Client: The target is a bacterial putative pre-16S rRNA nuclease: MIKYLGIDYGLAHIGLATSEHTLATPLPSLYNDSTVFLRLTSIVREQGITHIVCGIPEGTLAPKVIQFAEELESIAGLKVVLTPETLSSQEAKHKLHEARASLAKKKNDHAYAACLILEDYLELNNVVY

The starting minibinder is: HLSEEEREKKVYDVILEESMKAWRASRKGPGAHMRQARKSLRLLDKAAEKYGISDRQADRLMNEASVERRKRVRAEKKATGEPITEADQ

Modelled complex:
């Protein structure tokens, strides 16, 4: 059974989403703190994740995302596919703007970004329902 | 024989202890952090197996222990004068 985890990496927060098909469901975001790998491994196991996709932005954050992906691969034992964030970042900002007025729980804004990253990846790679 | 609550408590204690070790290791650098994370995962796996704790239960216990871990980290940083970060809240 294929189940994807989408990741929006940030210096302070890690946004998460899952998908079995083309539509992504947000998961609660994590702080990017000392327990991040323990918590991600726990989520991978509990959710039955088989594939991990992580957005990678242009610019100076990219080396940190690459290091993060390598460490996660080592710990979780799953390959982490890096996908460009340029379009996903703009779509995430658009989604957050549209949701701003209706959400009291804005602390998980990164989760919606992770949804967009994952959905964009799955669409471009023609994942079948 | 231990009740489910008692078994969860055993694994919670391991989670909390290993979370604090991960925090201490992270302060020493990424190499130490990764070595400790691998060791901690093995210990958590063994504890979960020993006490019959499912992956769903373990994830919940991890979330619960994070509150106490942040409290302990704040206390240690306060004692040393180190600034509190958003992740410590």
């Amino acid at each position: 059974m294929i189940k994807y985890l989408g990741i929006d990496y940030g210096l302070a927060h890690i946004g998460l989403a899952t998908s079995e098909h083309t539509l992504a469901t947000p998961l609660p975001s994590l702080y990017n703190d000392s327990t991040v790998f323990l918590r991600l491994t726990s989520i991978v196991r509990e959710q039955g994740i088989t594939h991990i996709v992580c957005g990678i932005p242009e610019g100076t954050l990219a080396p940190k995302v690459i290091q993060f992906a390598e460490e996660l691969e080592s710990i979780a034992g799953l390959k982490v596919v890096l996908t460009p964030e340029t379009l996903s970042s703009q779509e995430a900002k658009h989604k957050l703007h549209e949701a701003r007025a209706s959400l009291a729980k804005k602390k998980n804004d990164h989760a919606y970004a992770a949804c967009l990253i994952l959905e964009d990846y799955l669409e471009l790679n023609n994942v079948v329902y | 024989h231990l009740s489910e609550e008692e078994r969860e408590k055993k694994v919670y204690d391991v989670i909390l202890e290993e979370s604090m070790k991960a925090w201490r290791a992270s302060r020493k650098g990424p190499g130490a952090h990764m070595r400790q994370a691998r060791k901690s995962l093995r210990l958590l796996d063994k504890a979960a197996e020993k006490y019959g704790i499912s992956d769903r239960q373990a994830d919940r216990l991890m979330n619960e222990a994070s509150v106490e871990r942040r409290k302990r980290v704040r206390a240690e940083k306060k004692a040393t004068g180190e600034p509190i970060t958003e992740a410590d809240q």

Consultant: All structures and binding effects here are computed predictions, not experimental measurements.

Client: What does R38Y+L41F+D55N+E86S do to the binder?

Consultant: It is predicted to impair binding severely. Originally, helix 2 residue R38 hydrogen-bonds to target S74, and L41 sits against target L38, T41 and I75. D55 in helix 3 meets target R45 and E46, and loop residue E86 bonds to target H13. The mutant has no reliable placement, and no single edit can be blamed.

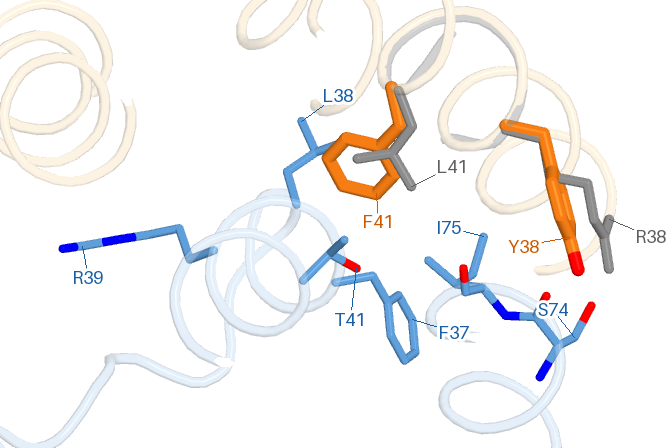
L41F and R38Y overlaid on the starting pose near target L38, T41, S74 and I75, with old side chains gray, new ones orange and target residues blue. Each close-up shows one of several predicted models, with close polar atoms joined by dashes; the text goes by what most predictions agree on, which may be fewer bonds.

Client: And S40A, in helix 2?

Consultant: It comes out far behind in the prediction. The serine rests against target L38, while the alanine mutant cannot be positioned confidently. That one contact hardly explains so large a drop.

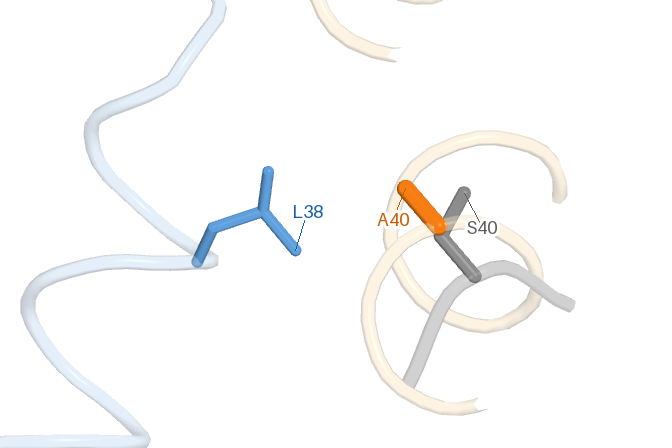
S40A beside target L38.

Client: What about D55P?

Consultant: It is predicted to strengthen binding greatly and becomes the baseline. Aspartate touches target R45 and E46, proline only R45. Proline may suit the start of helix 3 better than a short acidic side chain near E46, but the contacts leave the reason open.

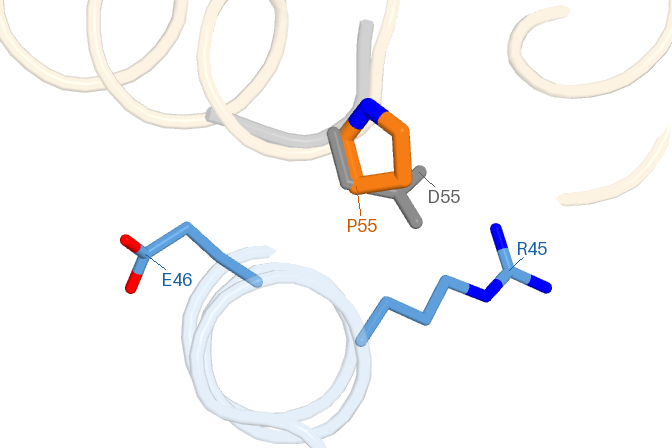
D55P with target R45 and E46.

Client: How does A22V fare, in helix 1?

Consultant: It is far superior by the score and is carried forward. Alanine only grazes target S34, whereas the larger valine packs against it, plausibly filling a gap. Binder E86 also gains target Y31, although binder S40 and M62 lose target L38.

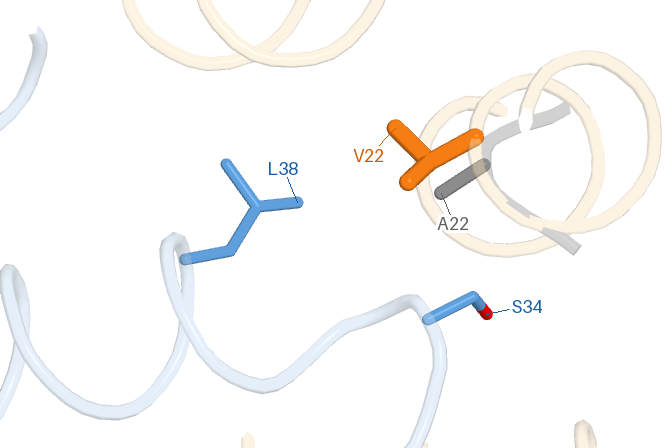
A22V near target S34 and L38.

Client: What happens with A58Y+D59V+N63M+R69V, all in helix 3?

Consultant: The mutant is predicted to improve binding, and all four edits join the baseline. Y58 packs against target S42, which alanine scarcely reached. V59 gives up a hydrogen bond to S42 but covers target S42, I43 and E46, removing a negative charge beside E46. M63 trades a hydrogen bond to target R39 for packing on L30 and R39. V69 loses the salt bridge to target D33 and only brushes T35.

In helix 1, binder V22 moves to target T35 and binder S26 bonds to target S34. Better nonpolar coverage and less repulsion may outweigh the lost bonds, though the credit cannot be divided.

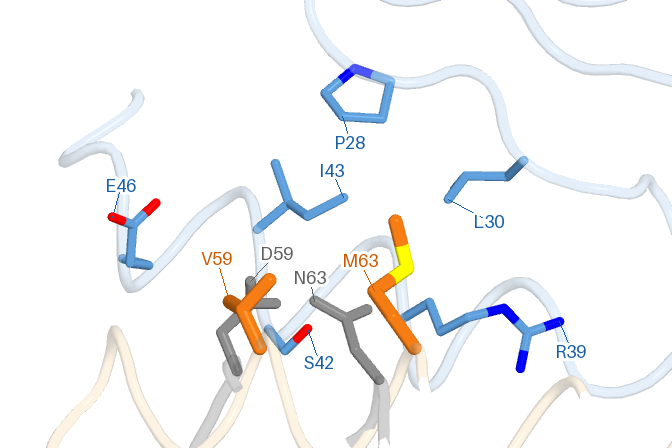
D59V and N63M among target L30, R39, S42, I43 and E46.

Client: How about L41V+D45E+V59P+E86K?

Consultant: That is predicted to be strongly deleterious. In helix 2, V41 keeps leucine's partners and E45 keeps the salt bridge to target R45. However, P59 loses target S42 and I43, and K86 loses target H13 and L103. Binder M63 also leaves target L30 and R39. Proline inside helix 3 may distort it, but the edits are not separated.

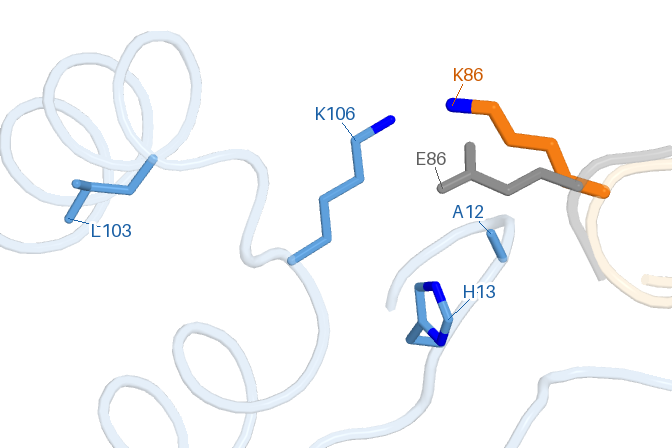
E86K near target A12, H13, L103 and K106.

Client: And M62L, in helix 3?

Consultant: It is predicted to weaken binding. The baseline's methionine lies against target L38, while leucine meets target R39 instead. Binder M63 loses R39 and binder S26 loses its hydrogen bond, despite some new helix 2 contacts. The flexible, unbranched methionine probably fits better.

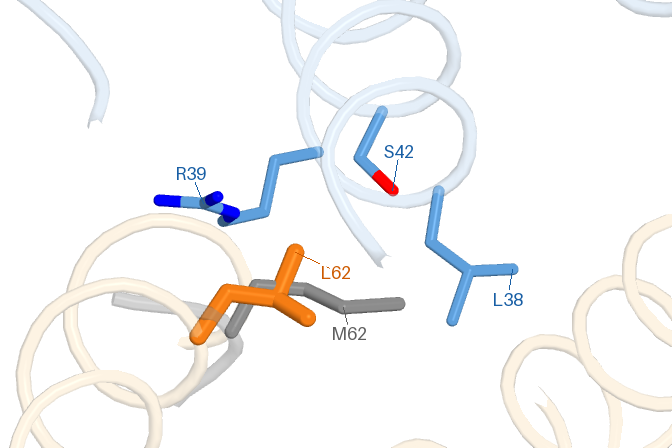
M62L with target L38, R39 and S42.

Client: What does D45N do?

Consultant: It is predicted to be neutral, so the baseline stays. Uncharged asparagine gives up the salt bridge and only skims target R45, suggesting that this charge pair contributes little.

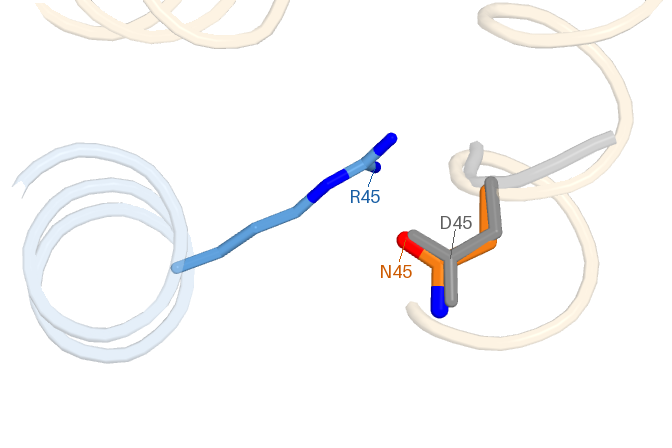
D45N opposite target R45.

Client: What about A37V, in helix 2?

Consultant: It comes out level in the prediction and is not kept. Alanine hardly reaches target L38 and I75. Valine packs against I75, but binder M34 loses that same partner, so the changes may cancel.

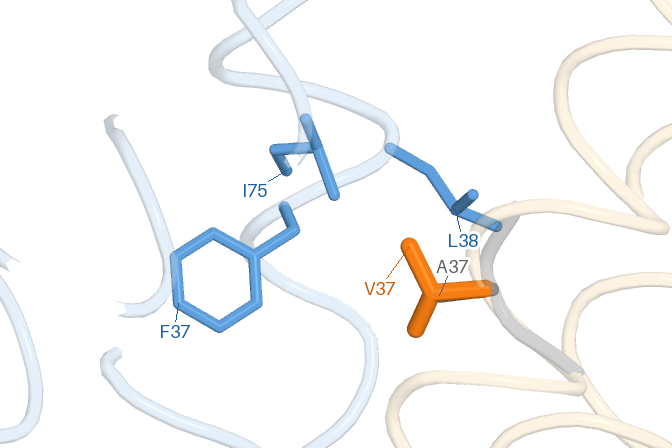
A37V near target F37, L38 and I75.

Client: How does A37T+L41R+V69A+E86R compare?

Consultant: It is far inferior by the score. The pose shifts, and T37 meets target F37, L38 and I75, but R41 loses L38 and I75, retaining only target T41. A69 just brushes target R39, and R86 holds no lasting contact. A charge on the hydrophobic patch is a plausible cost, though the other edits could contribute.

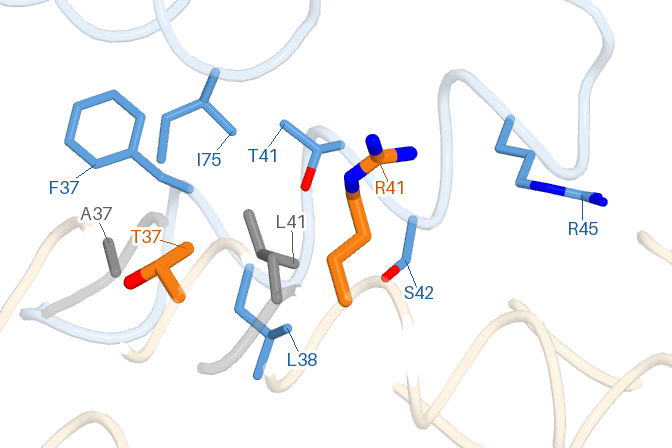
L41R and A37T around target F37, L38, T41 and I75.

Client: And S66H, in helix 3?

Consultant: Predicted binding is essentially unchanged, and serine stays. Serine touches only target R39, while histidine packs against target Y31 and R39 and hydrogen-bonds to D33, T35 and R39. Those bonds may merely repay the cost of displacing water from polar groups.

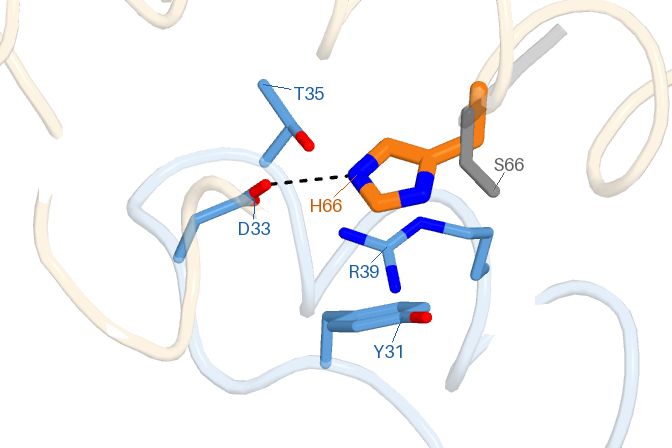
S66H among target Y31, D33, T35 and R39.

Client: What about R38F alone?

Consultant: It is predicted to be neutral. Arginine hydrogen-bonds to target S74 and lies against I75, whereas phenylalanine packs against both without the bond. Neither that bond nor the charge seems essential.

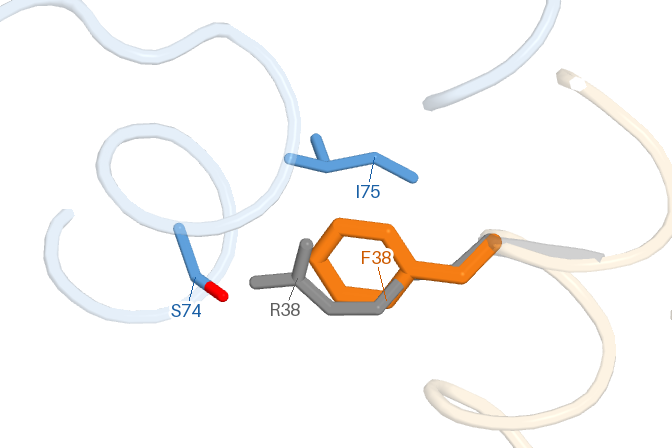
R38F beside target S74 and I75.

Client: And R38K?

Consultant: It ties with the baseline by the score, so arginine remains. Lysine keeps the bond to target S74 and packs there instead of on I75. The position appears to accept varied large side chains.

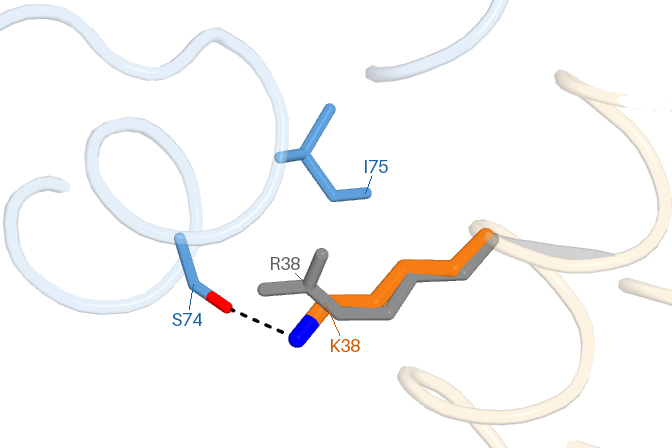
R38K beside target S74 and I75.

Client: How does W23Q do, in helix 1?

Consultant: It makes no appreciable predicted difference and is not adopted. Both residues only graze target S34 and T35, so the ring seems dispensable. Elsewhere, binder S26 and E86 lose their hydrogen bonds, while binder R70 pairs with target D33 but approaches the like-charged R39.

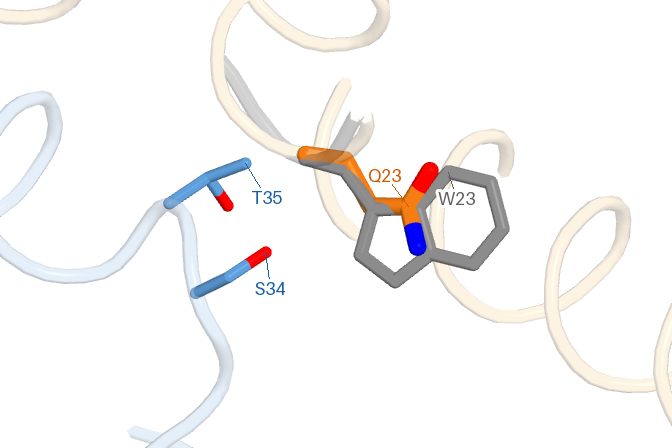
W23Q near target S34 and T35.

Client: What happens with A37R?

Consultant: It is predicted to weaken binding sharply. The binder adopts a different pose, with arginine bonding to target S19 and the T22 backbone and forming a salt bridge with E119. A long, charged side chain probably cannot fit where alanine faced target L38 and I75.

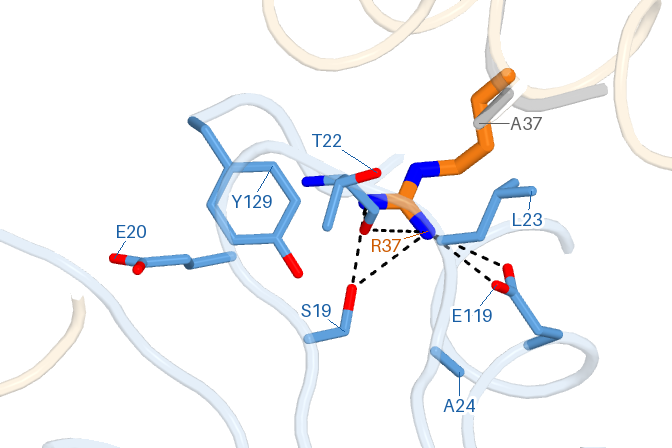
A37R, with the old binder overlaid on the new pose, near target S19, T22 and E119.

Client: And P55E?

Consultant: It comes out about even in the prediction, and proline stays. The baseline's proline now touches target E46, while glutamate reaches both R45 and E46. So proline's earlier gain is unlikely to reflect just rigidity or removal of charge; aspartate in particular may fit poorly.

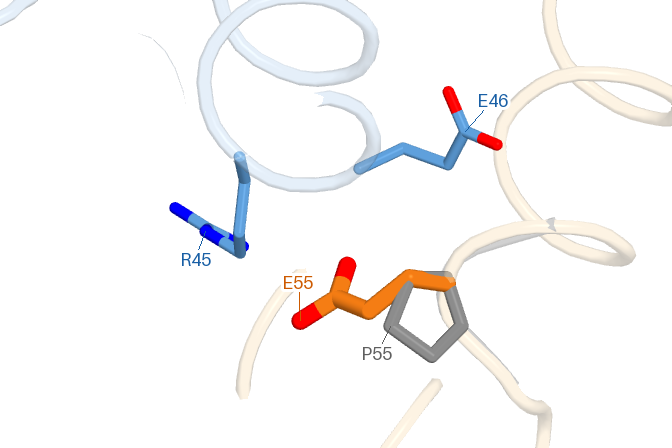
P55E with target R45 and E46.

Client: What about A37Q+Y58R+M63L+V69Y?

Consultant: The mutant is predicted to impair binding. Q37 makes only glancing contacts. R58 swaps packing on target S42 for a hydrogen bond and brings positive charge near target R45. L63 loses target R39 and scarcely reaches L30, while Y69 gains a bond to target S34 and packing on T35. Binder M34 and L41 lose target F37 and L38, respectively. Repulsion and thinner packing may be responsible, but no edit is isolated.

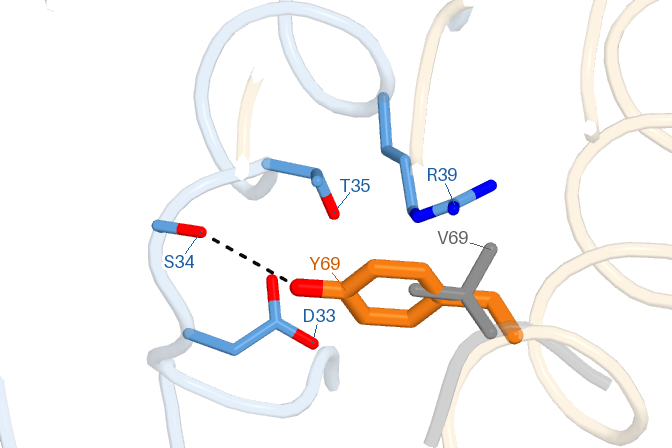
V69Y near target D33, S34, T35 and R39.

Client: Which design is best overall?

Consultant: The one carrying A22V+D55P+A58Y+D59V+N63M+R69V, which comes out far ahead of the start in the prediction and has a confidently modelled interface: HLSEEEREKKVYDVILEESMKVWRASRKGPGAHMRQARKSLRLLDKAAEKYGISPRQYVRLMMEASVEVRKRVRAEKKATGEPITEADQ

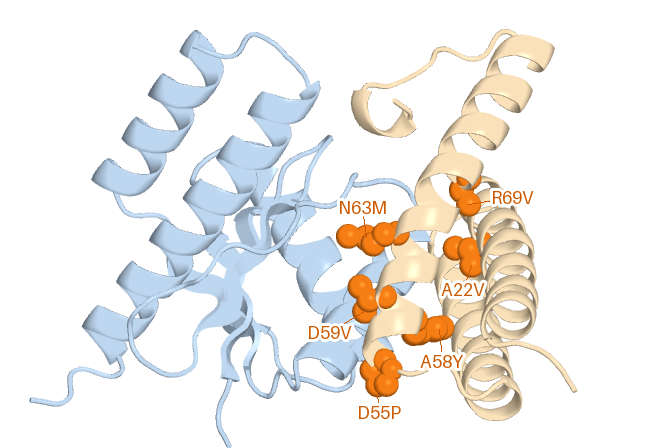
The final complex, with the target pale blue, the binder pale orange and side chains that differ from the start as orange spheres.

Client: What does this target want from a binder?

Consultant: The predictions favor nonpolar coverage of the target's helical face. Binder M34, L41 and M62 cover the patch formed by target F37, L38 and I75, with methionine preferred to leucine at 62. Binder Y58, V59 and M63, supported only as a group, extend over target L30, R39, S42, I43 and E46. Valine at binder 22 does better than alanine near target S34 and T35, proline or glutamate suits 55, and alanine or valine suits 37. Binder E86 reaches target H13, though its value is never isolated.

Binder positions 23, 38, 45 and 66 tolerate the substitutions tried, and extra hydrogen bonds alone bring no predicted gain. The predictions argue against arginine at 37, alanine at 40 and aspartate at 55 and, less certainly because they come in combinations, against charge at 41, proline at 59 and like charges facing target R45 or E46.